# Mutating a nanobody against methionine–tRNA ligase

The target was methionine–tRNA ligase from a Berkelbacteria bacterium, possibly a single domain of it.

Target sequence: MVTIEDWQKLDVRIGTIISAELVPETDKLVKFEIDLGSEKRQIVGGFAPSYPDPKALIGKQVPVLCNLEPRTLRGLESNGMVLAASTTEGGPAALHPDQFVANGTVVR

Starting nanobody, numbered sequentially along the chain: QVQLVESGGGLVQAGGSLRLSCAASGSISSFQLIGWYRQAPGKQRELVAVITNSGSAGYADSVEGRSTISSDNAKNTVYLQLSSLKPEDTAVYYCNAKSGSYSGYGGSKDYWGQGTQVTVSS

The two are predicted to dock like this:
């Protein structure tokens, strides 16, 4: 069982995608630049199977796990995770807030 | 409530430049995202550029490297500078603004302008 204190350790915030590019020589990776209000971040995620033209995501808002330890993927720094619904067939489905909100708005 | 009026379109020769303006009837600082879209005859409307209220900008591939989006909060205006124009840039250019915080049910919080025609001759 997960406690509320365990959940509260996660820093999840809404950001706006301002750049989204396929990572060359990978089948699955998209490099995002996301405006979180107080900062911008580069985050790499496996969105290409569902979003082969990832620039269609520019201007949309997504939930971001902000306190994930940094990773390097194919020479690119990834500082967080874009949360998505994981499908068994086609890859992730993006999640968006029902209302457009301020960048950096906390998810809880 | 909020009205957006585009201007600055016109006829220009290939290789030329234009600056498009999107003037808002209210404060542009209240919008989370402002963007330019375009629609050429027989094509779907496509993204050109966006700017957030923190000044972060994103660009479609078709204009990256030859366009700049910017905002002037004092004038409540967002600009799109286009350079090295090509006949393929011929389209009606629309301004779009998205406000945050209110309702999202069944409807967008999008505001659209009427568009300004850009025609690029060879």
């Amino acid at each position: 069982m997960v406690t509320i204190e365990d959940w509260q350790k996660l820093d999840v915030r809404i950001g706006t995608i301002i750049s989204a590019e396929l990572v060359p020589e990978t089948d699955k990776l998209v490099k995002f630049e996301i405006d979180l209000g107080s900062e911008k971040r580069q985050i790499v995620g496996g969105f290409a199977p569902s979003y082969p033209d990832p620039k269609a995501l520019i201007g949309k808002q997504v939930p971001v796990l902000c306190n994930l330890e940094p990773r390097t993927l194919r020479g690119l720094e990834s500082n967080g995770m874009v949360l998505a619904a994981s499908t068994t067939e086609g890859g992730p489905a993006a999640l968006h807030p029902d209302q457009f909100v301020a960048n950096g708005t906390v998810v809880r | 409530q909020v009205q957006l009026v585009e201007s600055g379109g016109g006829l220009v020769q290939a290789g030329g430049s234009l600056r498009l303006s999107c003037a808002a009837s209210g404060s542009i600082s209240s919008f989370q995202l402002i963007g330019w879209y375009r629609q050429a005859p027989g094509k779907q409307r496509e993204l050109v550029a966006v700017i957030t209220n923190s000044g972060s900008a994103g660009y479609a591939d078709s204009v990256e490297g030859r366009s700049t989006i910017s905002s002037d909060n004092a004038k409540n205006t967002v600009y799109l500078q286009l350079s090295s124009l090509k006949p393929e840039d011929t389209a009606v250019y629309y301004c779009n603004a998205k406000s945050g915080s209110y309702s999202g049910y069944g409807g967008s919080k999008d505001y659209w302008g009427q568009g300004t025609q850009v025609t690029v001759s060879s």

Every structure and effect described here was computed, and none was measured.

1. The nanobody received L to S at position 33 (CDR1) and S to Q at position 54 (CDR2). Predicted affinity fell sharply. L33 had packed against target G59 and F100, and S54 had hydrogen-bonded to target D35. The variant had no reliable binding pose, so either mutation could have been responsible.

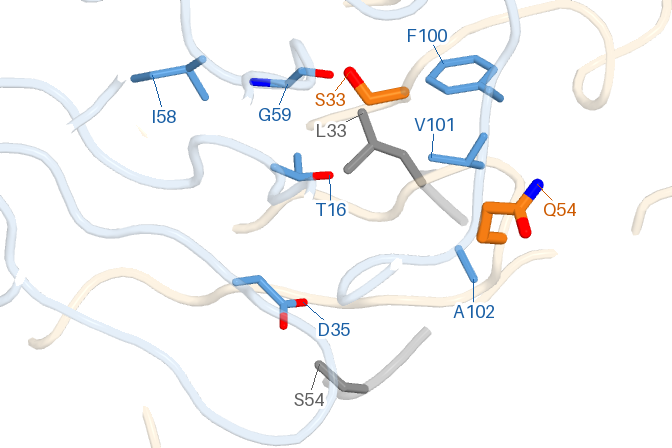
L to S at 33 and S to Q at 54 near target D35, G59 and F100, with old side chains gray, new ones orange and target residues blue. In every panel, a dashed line is a polar contact in that particular model; the description keeps to bonds found in a majority of the models.

2. Q to F at position 32, T to N at position 52 and S to L at position 101 were together predicted to be highly damaging. Nanobody Q32 had lain against target F100, V101 and A102 and hydrogen-bonded to the backbone of target N103, which phenylalanine's side chain cannot do. T52 had bonded to target D35, and S101 to the target F100 backbone. No dependable pose emerged.

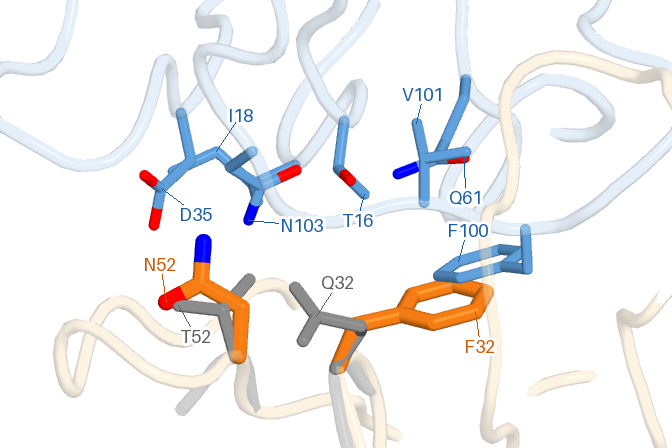
T to N at 52 and Q to F at 32, overlaid on the parent pose near target D35, F100 and N103.

3. With G to Y at position 58, S to R at position 101 and G to D at position 104, predicted affinity was much lower. The two nanobody glycines had only grazed target I18 and Q99, respectively. Added side chains may have crowded the interface or restricted the loops, but the variant could not be placed with confidence.

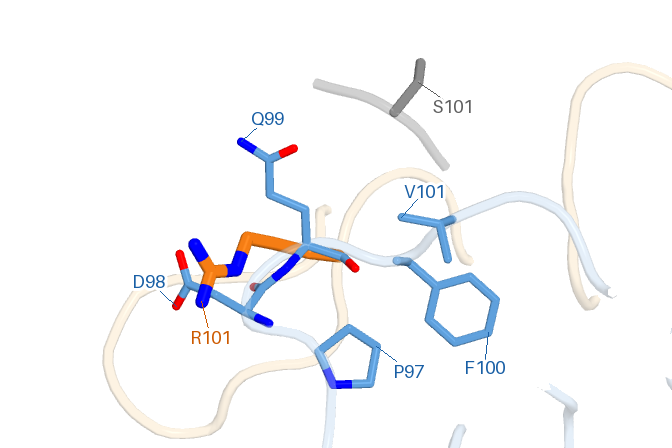
S to R at 101, overlaid on the parent pose near target Q99 and F100.

4. Q to T at position 32 and L to I at position 33 were predicted to be neutral. Nanobody I33 packed on target G59 and F100 as leucine had. The shorter T32 kept target F100 but lost V101, A102 and the bond to N103, suggesting that these were dispensable. The parent sequence was retained.

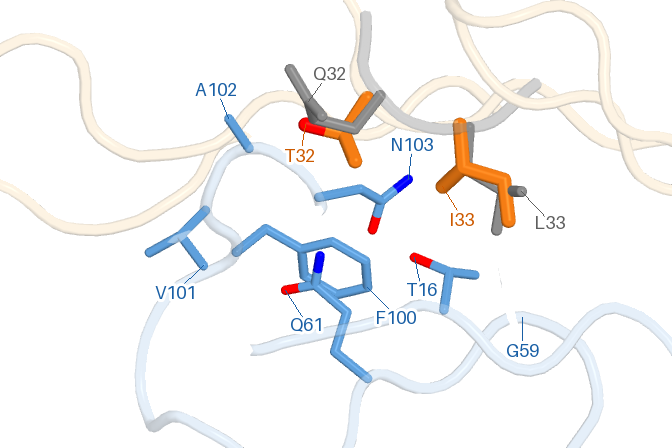
Q to T at 32 and L to I at 33 beside target G59, F100 and N103.

5. Predicted affinity fell steeply after G to R at position 58 and Y to H at position 102, and no credible pose remained. Nanobody Y102, in CDR3, had made no stable target contact. G58 had been replaced in variant 3 as well, which cast some suspicion on a large side chain near target I18.

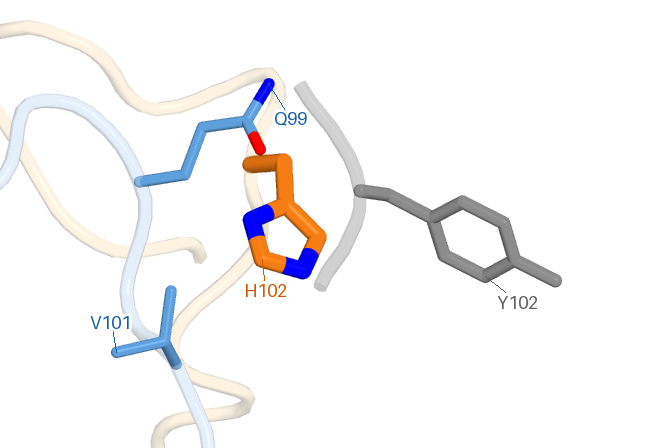
Y to H at 102, overlaid on the parent pose near target Q99 and V101.

6. G to E at position 58 with S to D at position 103 was predicted to be strongly deleterious, again without a reliable pose. Nanobody S103 had formed no lasting contact. Aromatic, basic and acidic replacements for G58 had now all accompanied large losses, pointing more to size or backbone geometry than to charge, though none was tested alone.

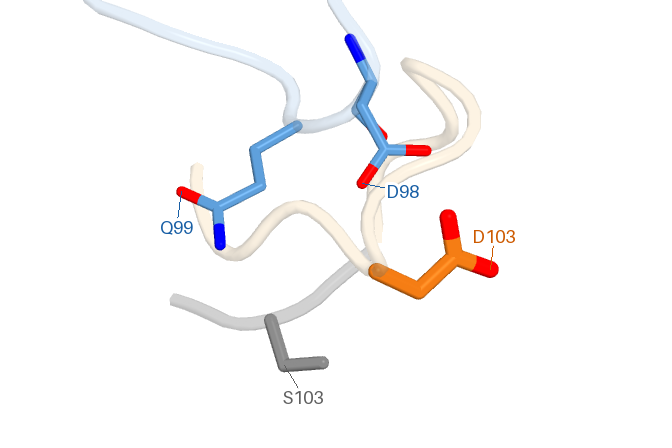
S to D at 103, overlaid on the parent pose near target D98 and Q99.

7. S to N at position 56, Y to I at position 59 and S to V at position 101 were predicted to be tolerated, without displacing the parent sequence. Nanobody N56 kept serine's hydrogen bond to target D35 but lost its packing on target I18, while position 59 stayed peripheral. V101 of the nanobody retained the backbone bond to target F100 and added packing on target Q99. Elsewhere, S54 traded target D35 for the backbone of target G37, S108 bonded to the target F100 backbone, and Q32 lost its bond to target N103.

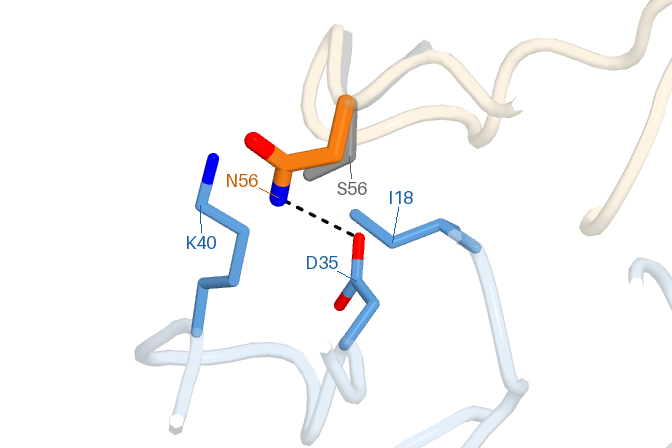
S to N at 56 beside target I18, D35 and K40.

8. The variant with T to E at position 52 and G to L at position 104 had far lower predicted affinity and no trustworthy pose. Nanobody T52 had both packed against and hydrogen-bonded to target D35. Glutamate would replace that hydroxyl with a like charge, a plausible cause, although the bulkier L104 may also have mattered.

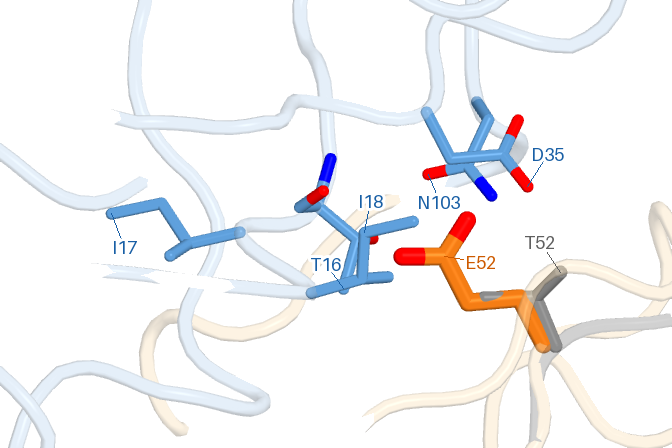
T to E at 52, overlaid on the parent pose near target I18 and D35.

9. S to F at position 56 and S to Y at position 99 left predicted affinity essentially unchanged, and the parent sequence stood. Nanobody F56 gave up the hydrogen bond to target D35 but spread across target I18, D35, E39 and K40, perhaps compensating through packing. Y99 lost serine's faint contact with target F100. S54 and S108 rearranged as in variant 7.

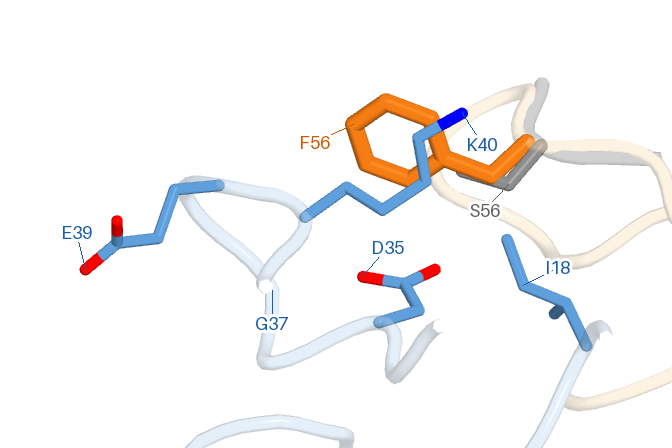
S to F at 56 beside target I18, D35, E39 and K40.

10. V to T at position 50, S to G at position 99 and S to Y at position 101 were predicted to be severely damaging. Nanobody V50 had packed on target I58, a nonpolar contact less suited to threonine, while S99 and S101 had adjoined target F100. With no well-defined pose, the effects could not be separated.

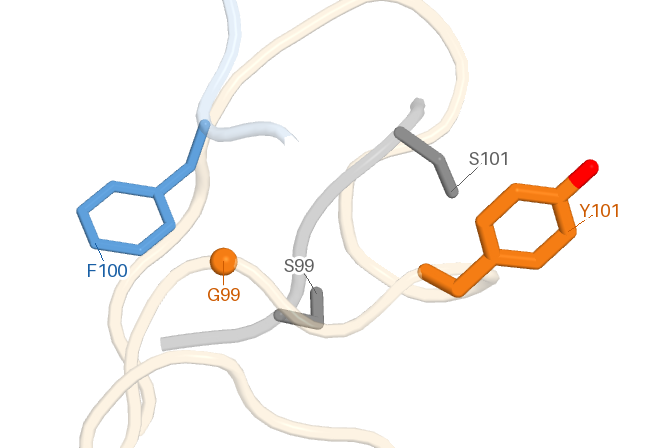
S to Y at 101 and S to G at 99, overlaid on the parent pose near target F100.

11. Y to G at position 102 was predicted to be beneficial, and this variant became the parent sequence. Neither residue contacted the target steadily. Nanobody S108 gained a hydrogen bond to the target F100 backbone, so glycine may have let CDR3 settle more favorably. Framework D61 also drew near the like-charged target D53.

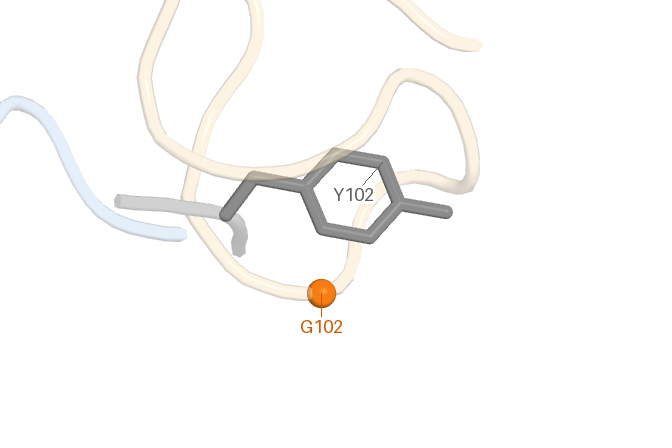
Y to G at 102, with the earlier nanobody overlaid on the new pose.

12. After K to Y at position 98 and S to I at position 101, predicted affinity was lower. The nanobody adopted a different pose. K98 had packed on target F100, whereas Y98 hydrogen-bonded to target E33 and lay against target K40. I101 lacked serine's backbone bond to target F100. The new contacts apparently did not make up for releasing that part of the target.

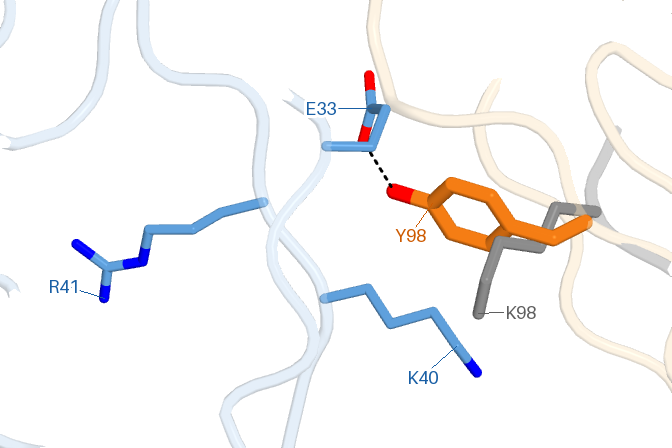
K to Y at 98 near target E33, K40 and R41, with the earlier nanobody overlaid on the new pose.

13. Predicted affinity rose with L to N at position 33 and Y to R at position 105, and both were carried forward. Nanobody N33 lost leucine's packing on target G59 but kept target F100 and hydrogen-bonded to target T16 and N103. Its amide may have reached polar partners that leucine and isoleucine could not bond to and serine was too short for. Position 105 made no stable contact before or after, yet its contribution could not be excluded. Q32 lost its bond to target N103, and S108 its contacts with target Q99 and F100.

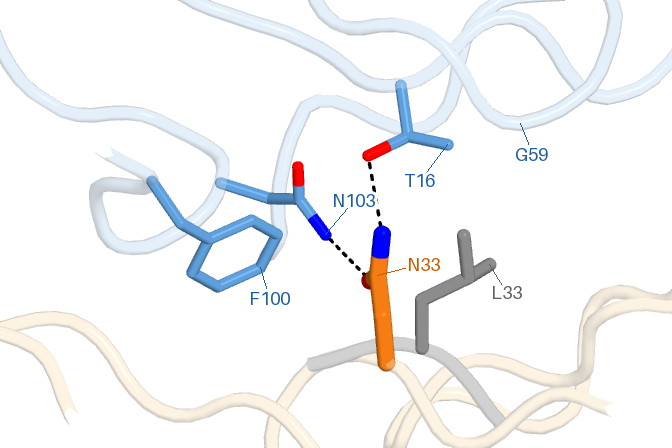
L to N at 33 among target T16, G59, F100 and N103.

14. S to D at position 56 and G to T at position 58 were predicted to be very deleterious, leaving no reliable pose. Nanobody S56 had hydrogen-bonded to target D35. Since asparagine and phenylalanine had been tolerated there, charge repulsion was a likelier problem than size. Replacing G58, which had brushed target I18 and I58, was also suspect.

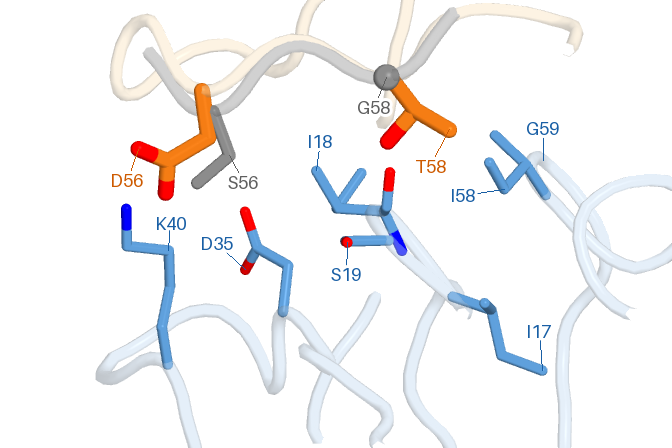
S to D at 56 and G to T at 58, overlaid on the parent pose near target I18, D35 and I58.

15. A to T at position 57, G to K at position 107 and K to Y at position 109 were predicted to be advantageous, giving a new parent sequence. Nanobody T57 only skimmed target I18, as alanine had, and neither CDR3 position held a target contact before or after. S108 regained its bond to the target F100 backbone, hinting at an indirect effect on the loop that could not be assigned to one mutation.

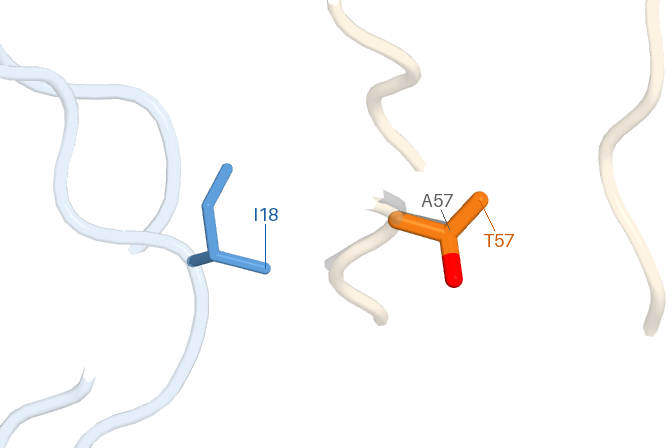
A to T at 57 beside target I18.

16. With S to N at position 99, predicted affinity fell, and the mutation was dropped. Both side chains made only glancing contact with target F100, so the contacts did not explain the loss.

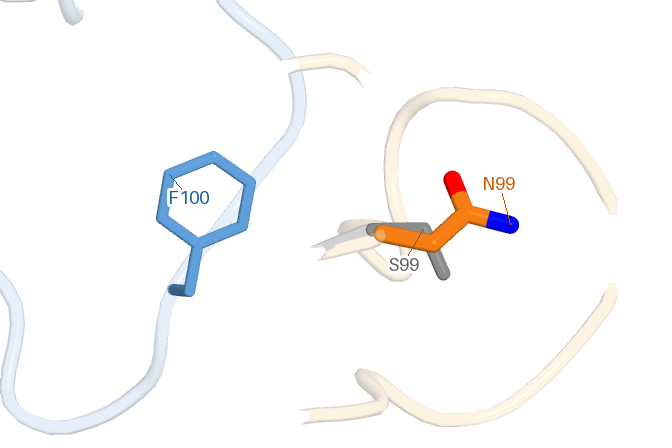
S to N at 99 beside target F100.

Variant 15 was the best design, with far higher predicted affinity than the starting nanobody and a confidently modelled interface. It carried N33, T57, G102, R105, K107 and Y109.

Final sequence: QVQLVESGGGLVQAGGSLRLSCAASGSISSFQNIGWYRQAPGKQRELVAVITNSGSTGYADSVEGRSTISSDNAKNTVYLQLSSLKPEDTAVYYCNAKSGSGSGRGKSYDYWGQGTQVTVSS

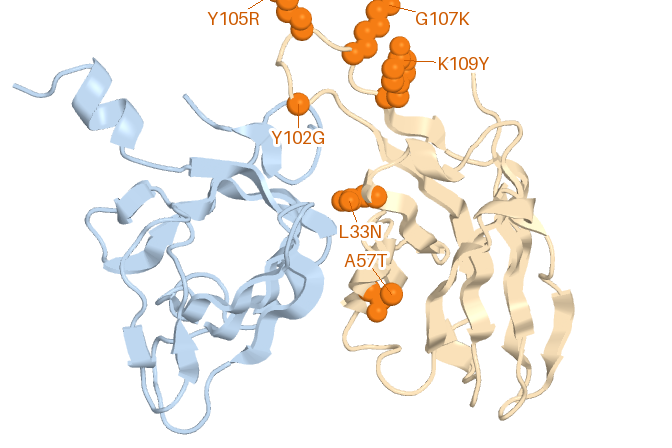
The final complex, with the target pale blue, the nanobody pale orange and side chains that differ from the start as orange spheres.

The predictions favor a binder that covers target F100, using nanobody Q32, N33 and K98 for packing and S108 for a hydrogen bond to its backbone. An amide at position 33 appears to suit target T16 and N103. Target D35, on a strand, is met by the small hydroxyl side chains of T52, S54 and S56, although position 56 also accepts asparagine or phenylalanine. In the framework, nonpolar L47 rests on target I58, while acidic D61 and E64 form salt bridges with the helical target residue K55. These framework positions were never varied.

The predictions also favor glycine at nanobody position 102 and serine over asparagine at 99. They argue against acidic residues facing target D35, replacing G58, and mutations that draw CDR3 away from target F100, though each of these cautions rests on variants with several mutations.